Target, a HicB family antitoxin from a type II toxin-antitoxin system: MRKLTCYAWGRPGDWEAICVDYDLPAQGETLDEVRRELADAVDTYLEYVADLPASERQAFLNRKAPLSLRLRLSLESKASQVLTALRLTSDRGGLARARFVVTPTA

Starting binder, a nanobody: QVQLVESGGGLVQPRGSLRLSCAASGFTSNNYIISWYRQAPGKEREMVSTIFRSIPWTNYSDSVKGRFTISRDNAKNTVYLHMNSLKPEDTAVYYCNAWHKGIKPWGQGTQVTVSS

Backbone model:
């Protein structure tokens, strides 16, 4: 099973996520919802790609999010994790961030 | 029962514009993928652009990037291909195709001719 790198950010009622391995976005009202929507989108995407003629598949399998975005999301996620571990983040409302893995079911 | 109907093809001069429409009916779900393909005489059918109905994701072949835009109107179950800066090599029959859980209906095609 291949593991896909994903990021989410948002606040209650307004979450966004991306799977950077295929540049696939999702939106949701909660972190749990946007994680599920993204996992479903990944499964649909990969199922669709597997059903394409072989000559068409590589354009979809090699379509990662731009490098600059991948680096920014990675750095922002690490900074958030460090601040949370050091208890330096505000417990007041702010933009929450998460990094997570999606494992395709196919 | 799933049907796709293309429209908007025609004869256009180079550097001109056209908007193709793909009207879908018979789907009971929002979770499908629409693609535009084209086939010129004597050539294999090639993918032009793809759009998900359910998420904000689109894709373009290298030959049309920057010139064509795919969009959707979910209320009308219609996908558009906005073609700008048209070239004679864009001359082809344009087909829309839908994918939903292995079901892959095709439309009848619409002819686009870019005169030299």
């Amino acid at each position: 099973m291949r593991k896909l790198t994903c990021y989410a950010w948002g606040r209650p009622g307004d979450w966004e996520a991306i799977c950077v391995d295929y540049d696939l976005p999702a939106q949701g009202e909660t972190l749990d919802e946007v994680r599920r929507e993204l996992a479903d989108a990944v499964d649909t995407y990969l199922e669709y790609v597997a059903d394409l003629p072989a000559s068409e598949r590589q354009a979809f399998l090699n379509r990662k999010a731009p490098l600059s975005l991948r680096l920014r999301l990675s750095l922002e996620s690490k900074a958030s994790q460090v601040l949370t571990a050091l208890r330096l983040t505000s417990d007041r409302g702010g933009l929450a961030r998460a990094r997570f893995v999606v494992t395709p079911t196919a | 029962q799933v049907q796709l109907v293309e429209s908007g093809g025609g004869l256009v001069q180079p550097r001109g514009s056209l908007r193709l429409s793909c009207a879908a009916s018979g789907f009971t779900s929002n979770n499908y993928i629409i693609s535009w393909y084209r086939q010129a005489p004597g050539k294999e059918r090639e993918m032009v652009s793809t759009i998900f109905r359910s998420i904000p994701w689109t894709n373009y072949s290298d030959s049309v990037k920057g010139r064509f835009t795919i969009s959707r109107d979910n209320a009308k179950n219609t996908v558009y291909l906005h073609m700008n800066s048209l070239k004679p090599e864009d001359t082809a029959v344009y087909y829309c195709n839908a994918w939903h859980k292995g079901i892959k209906p095709w439309g009848q095609g619409t002819q686009v001719t870019v005169s030299s």

The site is mostly helical. Its acidic residues, including Glu37, Asp40, Glu47, Asp51 and Glu56, accompany the aromatic Tyr45, Tyr48 and Phe60, with Leu24 and Pro25 on a strand and Arg63 in a loop. Residues are numbered sequentially along each chain, not by an antibody scheme.

Nothing here is measured: every structure and every effect on binding is a model's prediction. Each round makes one swap in the incumbent, the best design so far, and is judged against it.

## Round 1: position 52

Is glutamate in place of the binder's Phe52 predicted to strengthen or weaken binding?

Prediction: It weakens binding greatly. In CDR2, Phe52 rests against the target's Tyr45, whereas the variant has no reliable pose. A charged carboxylate is probably a poor substitute for a ring on this hydrophobic patch.

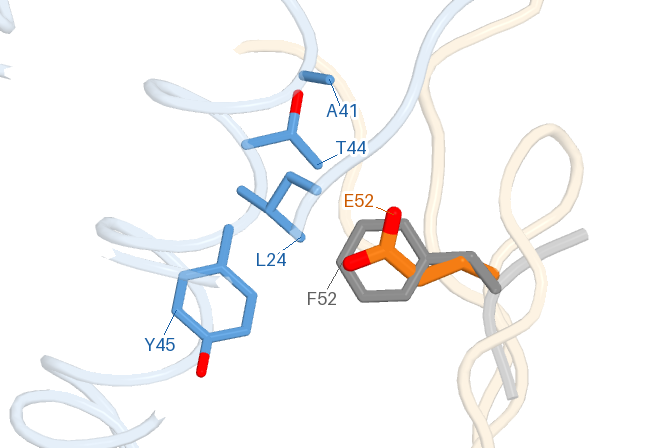
Glutamate in place of Phe52 near the target's Leu24, Ala41, Thr44 and Tyr45, with the old side chain gray, the new one orange and target residues blue. These views use one predicted model apiece and draw its polar contacts as dashes; the text counts only contacts that most of the models share.

## Round 2: position 104

What does tyrosine in place of the binder's Lys104 do to binding?

Prediction: Binding weakens. This CDR3 lysine forms a salt bridge with the target's Asp51, which neutral tyrosine cannot replace. The variant cannot be placed with confidence, so the missing charge is only a likely explanation.

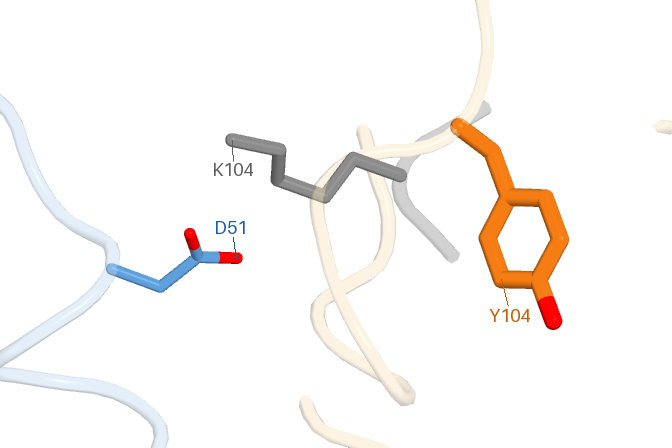
Tyrosine in place of Lys104 near the target's Asp51, with the variant laid onto the earlier pose.

## Round 3: position 59

Would a binder with aspartate in place of Asn59 bind better or worse than the incumbent?

Prediction: Worse. Asn59, in CDR2, only grazes the target's Phe60 and Arg63, and aspartate makes no lasting contact. The binder shifts, losing its hydrogen bonds from Ser35 to target Tyr48 and from the Thr58 backbone to target Arg63. Repulsion from the target's Glu56 may be responsible.

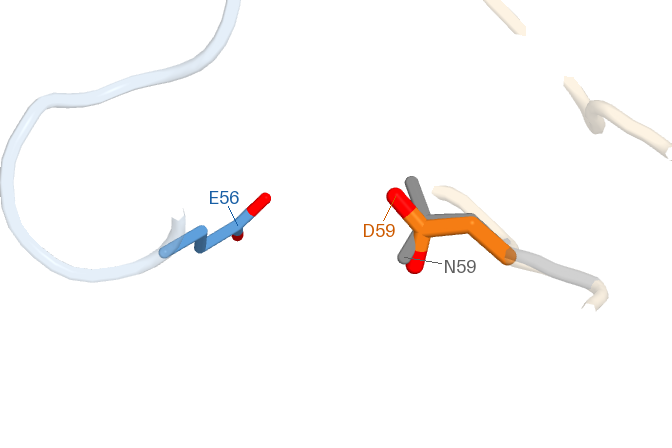
Aspartate in place of Asn59 near the target's Glu56, with the old binder laid onto the new pose.

## Round 4: position 52

Is leucine in place of the binder's Phe52 expected to strengthen or weaken binding?

Prediction: It weakens binding sharply. Phenylalanine lies against the target's Tyr45, but with leucine no dependable pose emerges. Since leucine is also hydrophobic, the ring's size and flat face seem to matter.

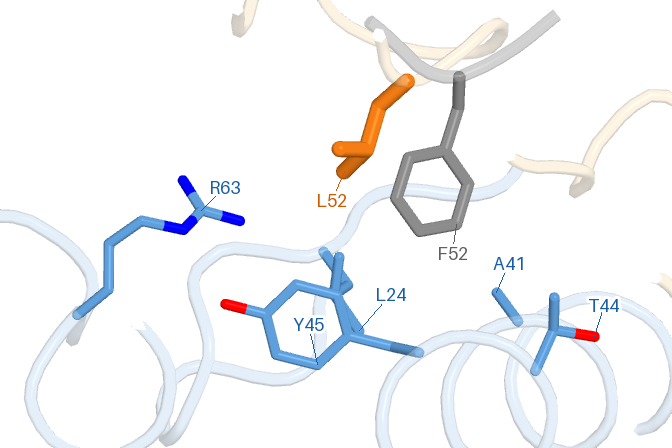
Leucine in place of Phe52 near the target's Leu24, Ala41, Thr44, Tyr45 and Arg63.

## Round 5: position 33

How does leucine in place of the binder's Ile33 affect binding?

Prediction: Binding drops. Either side chain at this CDR1 position touches the target's Thr44 and Tyr48, but the pose moves. The binder's Asn31 gains hydrogen bonds to target Glu37, while its Ser35, Met47 and Ile55 lose their hold on target Tyr48, Phe60 and Ala41, respectively. Isoleucine's shape may seat the binder better.

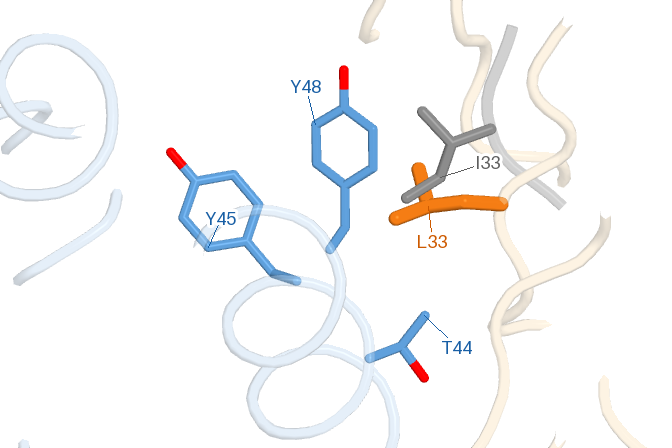
Leucine in place of Ile33 near the target's Thr44, Tyr45 and Tyr48.

## Round 6: position 99

Does a binder with tyrosine in place of Trp99 bind better or worse than the incumbent?

Prediction: Better, so it becomes the incumbent. Like tryptophan, this CDR3 tyrosine lies against the target's Glu47, Tyr48 and Asp51 and hydrogen-bonds to Asp51. The pose shifts: the binder's Thr50 replaces Ser35 as hydrogen-bond partner of target Tyr48, and its Asn31 reaches target Glu37 and Ala41, though its Met47 and Ile55 lose contacts. The smaller ring may allow a better overall fit.

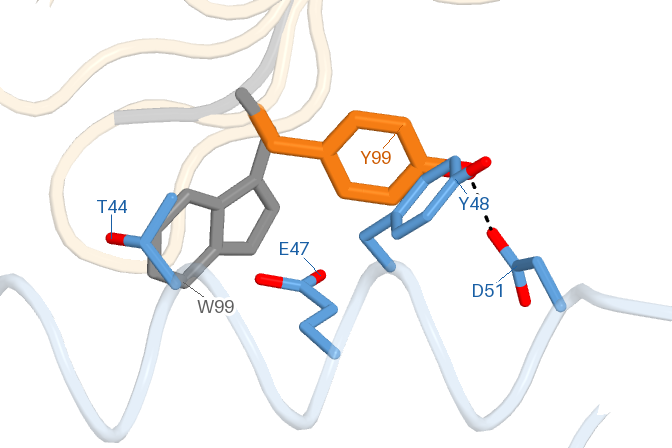
Tyrosine in place of Trp99 near the target's Thr44, Glu47, Tyr48 and Asp51, with the old binder laid onto the new pose.

## Round 7: position 99

Is lysine in place of the binder's Tyr99 predicted to strengthen or weaken binding?

Prediction: It weakens binding. Lysine touches the same target residues and turns the hydrogen bond with Asp51 into a salt bridge, but the binder's Thr50 loses its hydrogen bond to target Tyr48. A rigid ring apparently offers more here than a flexible, charged chain.

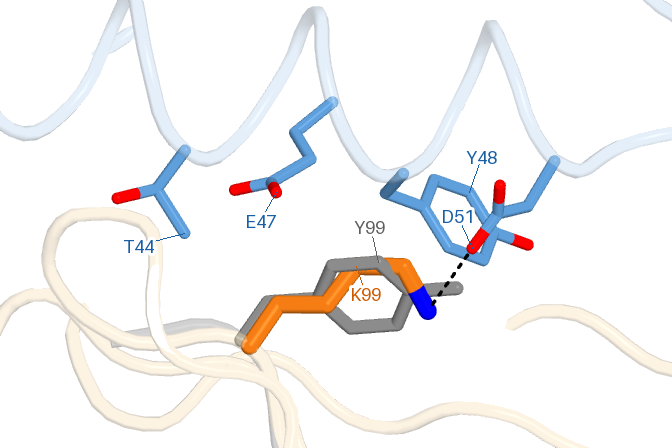
Lysine in place of Tyr99 near the target's Thr44, Glu47, Tyr48 and Asp51.

## Round 8: position 50

What does methionine in place of the binder's Thr50 do to binding?

Prediction: Binding weakens. Threonine, in CDR2, both touches and hydrogen-bonds to the target's Tyr48. Methionine keeps the contact and reaches target Phe60, but gives up the hydrogen bond. The binder shifts, its Asn31 leaving target Glu37 and Ala41, and its Phe52 trading Tyr48 for Ala41 and Thr44. A small polar residue seems to fit better.

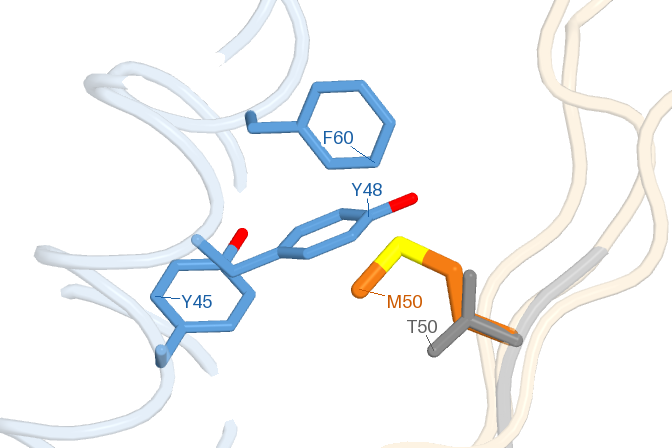
Methionine in place of Thr50 near the target's Tyr45, Tyr48 and Phe60, with the old binder laid onto the new pose.

## Round 9: position 29

Would a binder with tryptophan in place of Ser29 bind better or worse than the incumbent?

Prediction: Much worse. The CDR1 serine just brushes the target's Glu37, and the variant finds no convincing pose. The bulky ring may crowd this edge or distort the loop, but the contacts do not settle the cause.

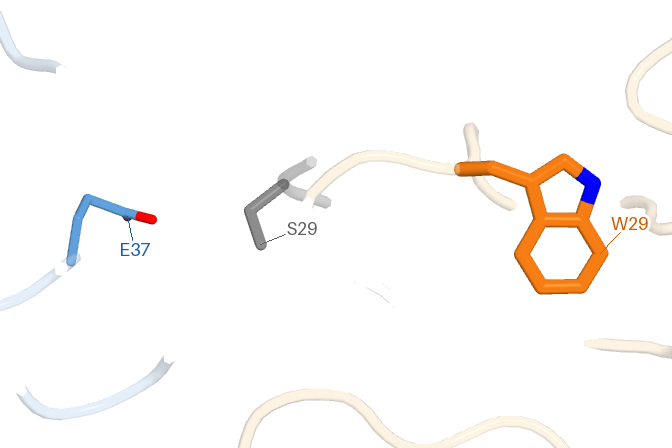
Tryptophan in place of Ser29 near the target's Glu37, with the variant laid onto the earlier pose.

## Round 10: position 59

Is tyrosine in place of the binder's Asn59 expected to strengthen or weaken binding?

Prediction: It strengthens binding, and the swap joins Tyr99 in the incumbent. Asn59 by now hydrogen-bonds to the target's Tyr48; tyrosine instead spreads over target Leu52, Glu56 and Phe60. The binder's Phe52 also gains contact with target Phe60. Covering this largely hydrophobic patch probably outweighs the lost hydrogen bond.

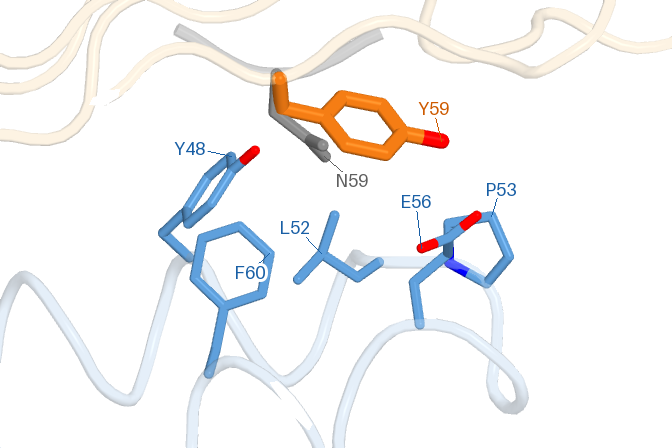
Tyrosine in place of Asn59 near the target's Tyr48, Leu52, Pro53, Glu56 and Phe60.

## Round 11: position 101

How does arginine in place of the binder's Lys101 affect binding?

Prediction: Binding falls steeply. The CDR3 lysine forms a salt bridge with the target's Glu37, while arginine pairs with Asp40 and Glu47 and touches Thr44. The binder's Ser29 loses a hydrogen bond to target Glu37, though other contacts appear. Losing the hold on Glu37 may matter, but the contacts do not explain so large a drop.

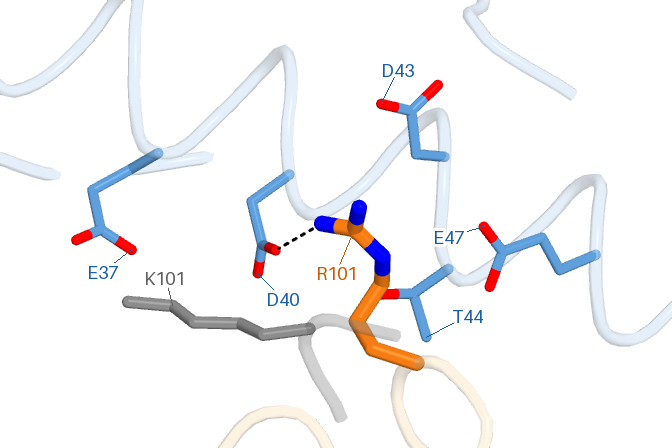
Arginine in place of Lys101 near the target's Glu37, Asp40, Asp43, Thr44 and Glu47.

## Round 12: position 31

Does a binder with serine in place of Asn31 bind better or worse than the incumbent?

Prediction: Neither; it is about the same, and the incumbent stays. Asparagine, in CDR1, touches the target's Asp40 and Ala41, while the shorter serine reaches only Ala41. The contact with Asp40 seems dispensable.

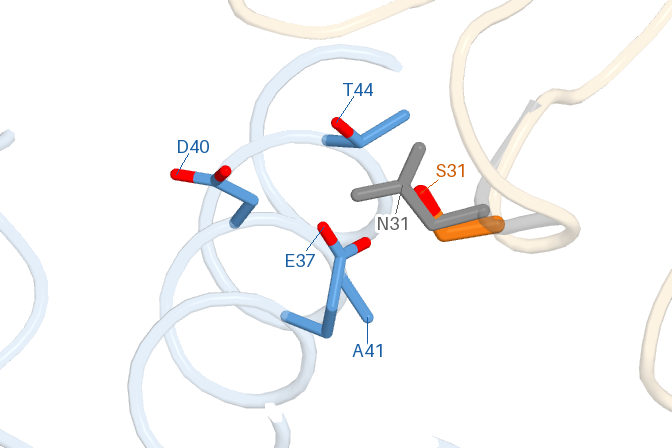
Serine in place of Asn31 near the target's Glu37, Asp40, Ala41 and Thr44.

## Round 13: position 99

Is tryptophan in place of the binder's Tyr99 predicted to strengthen or weaken binding, now that Tyr59 is present?

Prediction: It weakens binding. Tryptophan keeps the hydrogen bond to the target's Asp51 and the contacts with Glu47 and Tyr48, but neither it nor the binder's Met47 sits snugly against Asp51 any longer. As in round 6, the smaller ring seems the better fit.

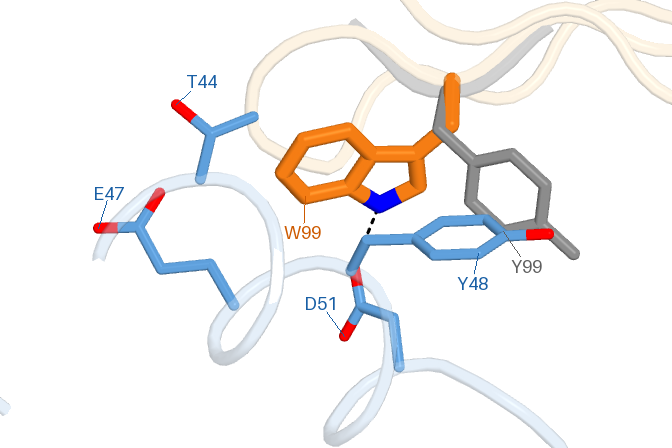
Tryptophan in place of Tyr99 near the target's Thr44, Glu47, Tyr48 and Asp51, with the old binder laid onto the new pose.

## Round 14: position 57

What does aspartate in place of the binder's Trp57 do to binding?

Prediction: Binding strengthens, and this swap is carried forward too. The CDR2 tryptophan leans on the target's Phe60 and Arg63. Aspartate gives up Phe60 but forms a salt bridge with Arg63, which the binder's Ile55 now touches as well. Matching this positive charge on an otherwise acidic site likely repays the lost ring.

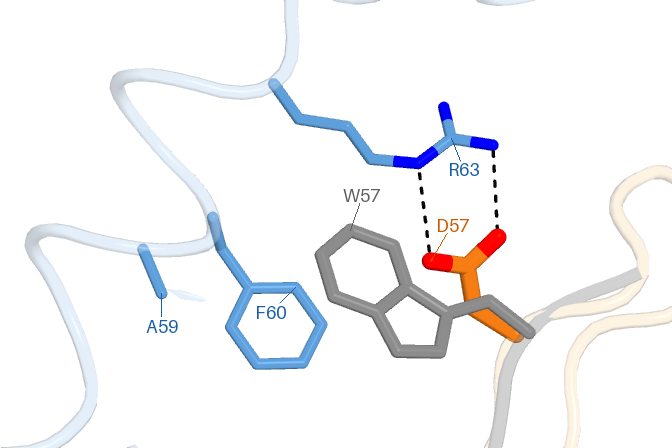
Aspartate in place of Trp57 near the target's Ala59, Phe60 and Arg63.

## Round 15: position 52

Would a binder with valine in place of Phe52 bind better or worse than the incumbent?

Prediction: Far worse. Phenylalanine now spans the target's Tyr45, Tyr48 and Phe60, whereas valine reaches only Leu24 and Tyr45. The pose shifts, and the binder's Ile55 loses target Arg63. Like glutamate and leucine, valine presumably cannot fill this aromatic cluster as a ring does.

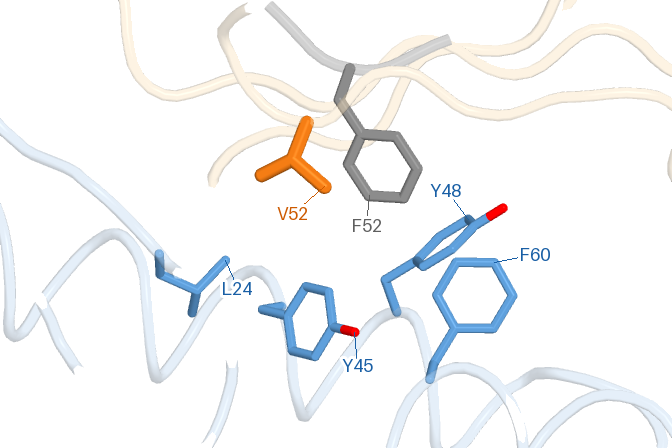
Valine in place of Phe52 near the target's Leu24, Tyr45, Tyr48 and Phe60.

## Round 16: position 33

Is tyrosine in place of the binder's Ile33 expected to strengthen or weaken binding?

Prediction: It weakens binding. Tyrosine keeps the target's Thr44 and Tyr48, reaches Glu47, and hydrogen-bonds to Asp51 and the Tyr48 backbone. However, the binder's Phe52 loses target Phe60, and its Ile55 loses target Arg63. As with leucine, a different shape here seems to cost contacts elsewhere.

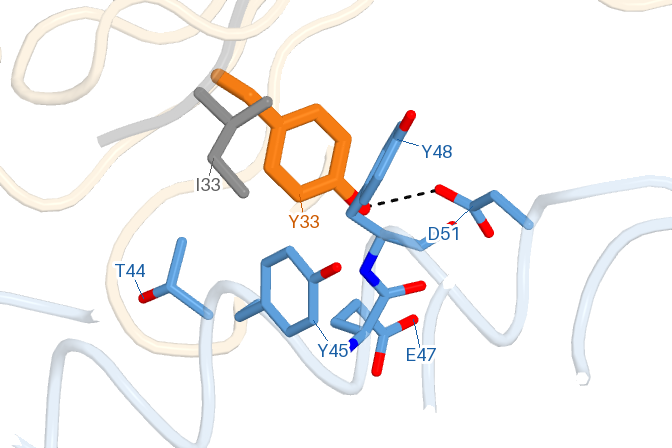
Tyrosine in place of Ile33 near the target's Thr44, Tyr45, Glu47, Tyr48 and Asp51.

## Round 17: position 35

How does leucine in place of the binder's Ser35 affect binding?

Prediction: Binding holds steady, and the incumbent stays. Serine, in CDR1, now hardly reaches the target's Tyr48. Leucine nestles against it, and the binder's Lys104 gains a salt bridge with target Glu47. The contacts do not explain why this brings no clear benefit.

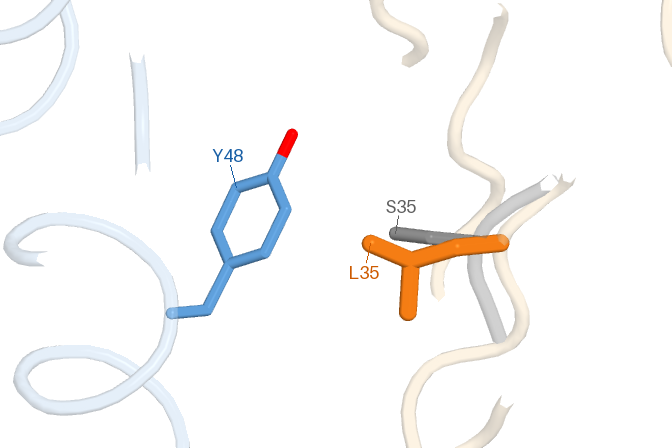
Leucine in place of Ser35 near the target's Tyr48.

## The best design and its lessons

The best design carries tyrosine in place of Trp99, tyrosine in place of Asn59 and aspartate in place of Trp57. Its modelled interface is confident, and it is predicted to bind far better than the starting nanobody.

Final sequence: QVQLVESGGGLVQPRGSLRLSCAASGFTSNNYIISWYRQAPGKEREMVSTIFRSIPDTYYSDSVKGRFTISRDNAKNTVYLHMNSLKPEDTAVYYCNAYHKGIKPWGQGTQVTVSS

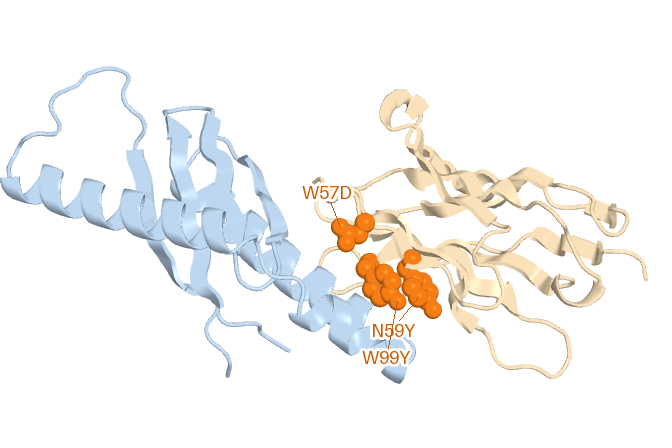
The final complex, with the target pale blue, the binder pale orange and the side chains that differ from the start as orange spheres.

The predictions favor a close fit around the target's Tyr45, Tyr48 and Phe60. The binder's Phe52 spans this cluster and is the residue most clearly worth keeping. Beside it, the binder does best with Ile33 against target Thr44 and Tyr48, a small hydrogen-bonding Thr50 at Tyr48, and Tyr59 over Leu52 and Glu56.

Around that core, the predictions favor specific polar partners: the binder's Tyr99 and Lys104 for target Asp51, its Asp57 for target Arg63, and its Lys101 near target Glu37 and Asp40. Binder positions 31 and 35 tolerate the swaps tried.

The binder changes to avoid, on these predictions, are losing the ring at 52, reshaping 33, adding bulk at 29 or 50, placing an acid at 59 and removing the charge at 104. New salt bridges are not enough in themselves, since lysine at 99 and arginine at 101 both form them and are still predicted to weaken binding.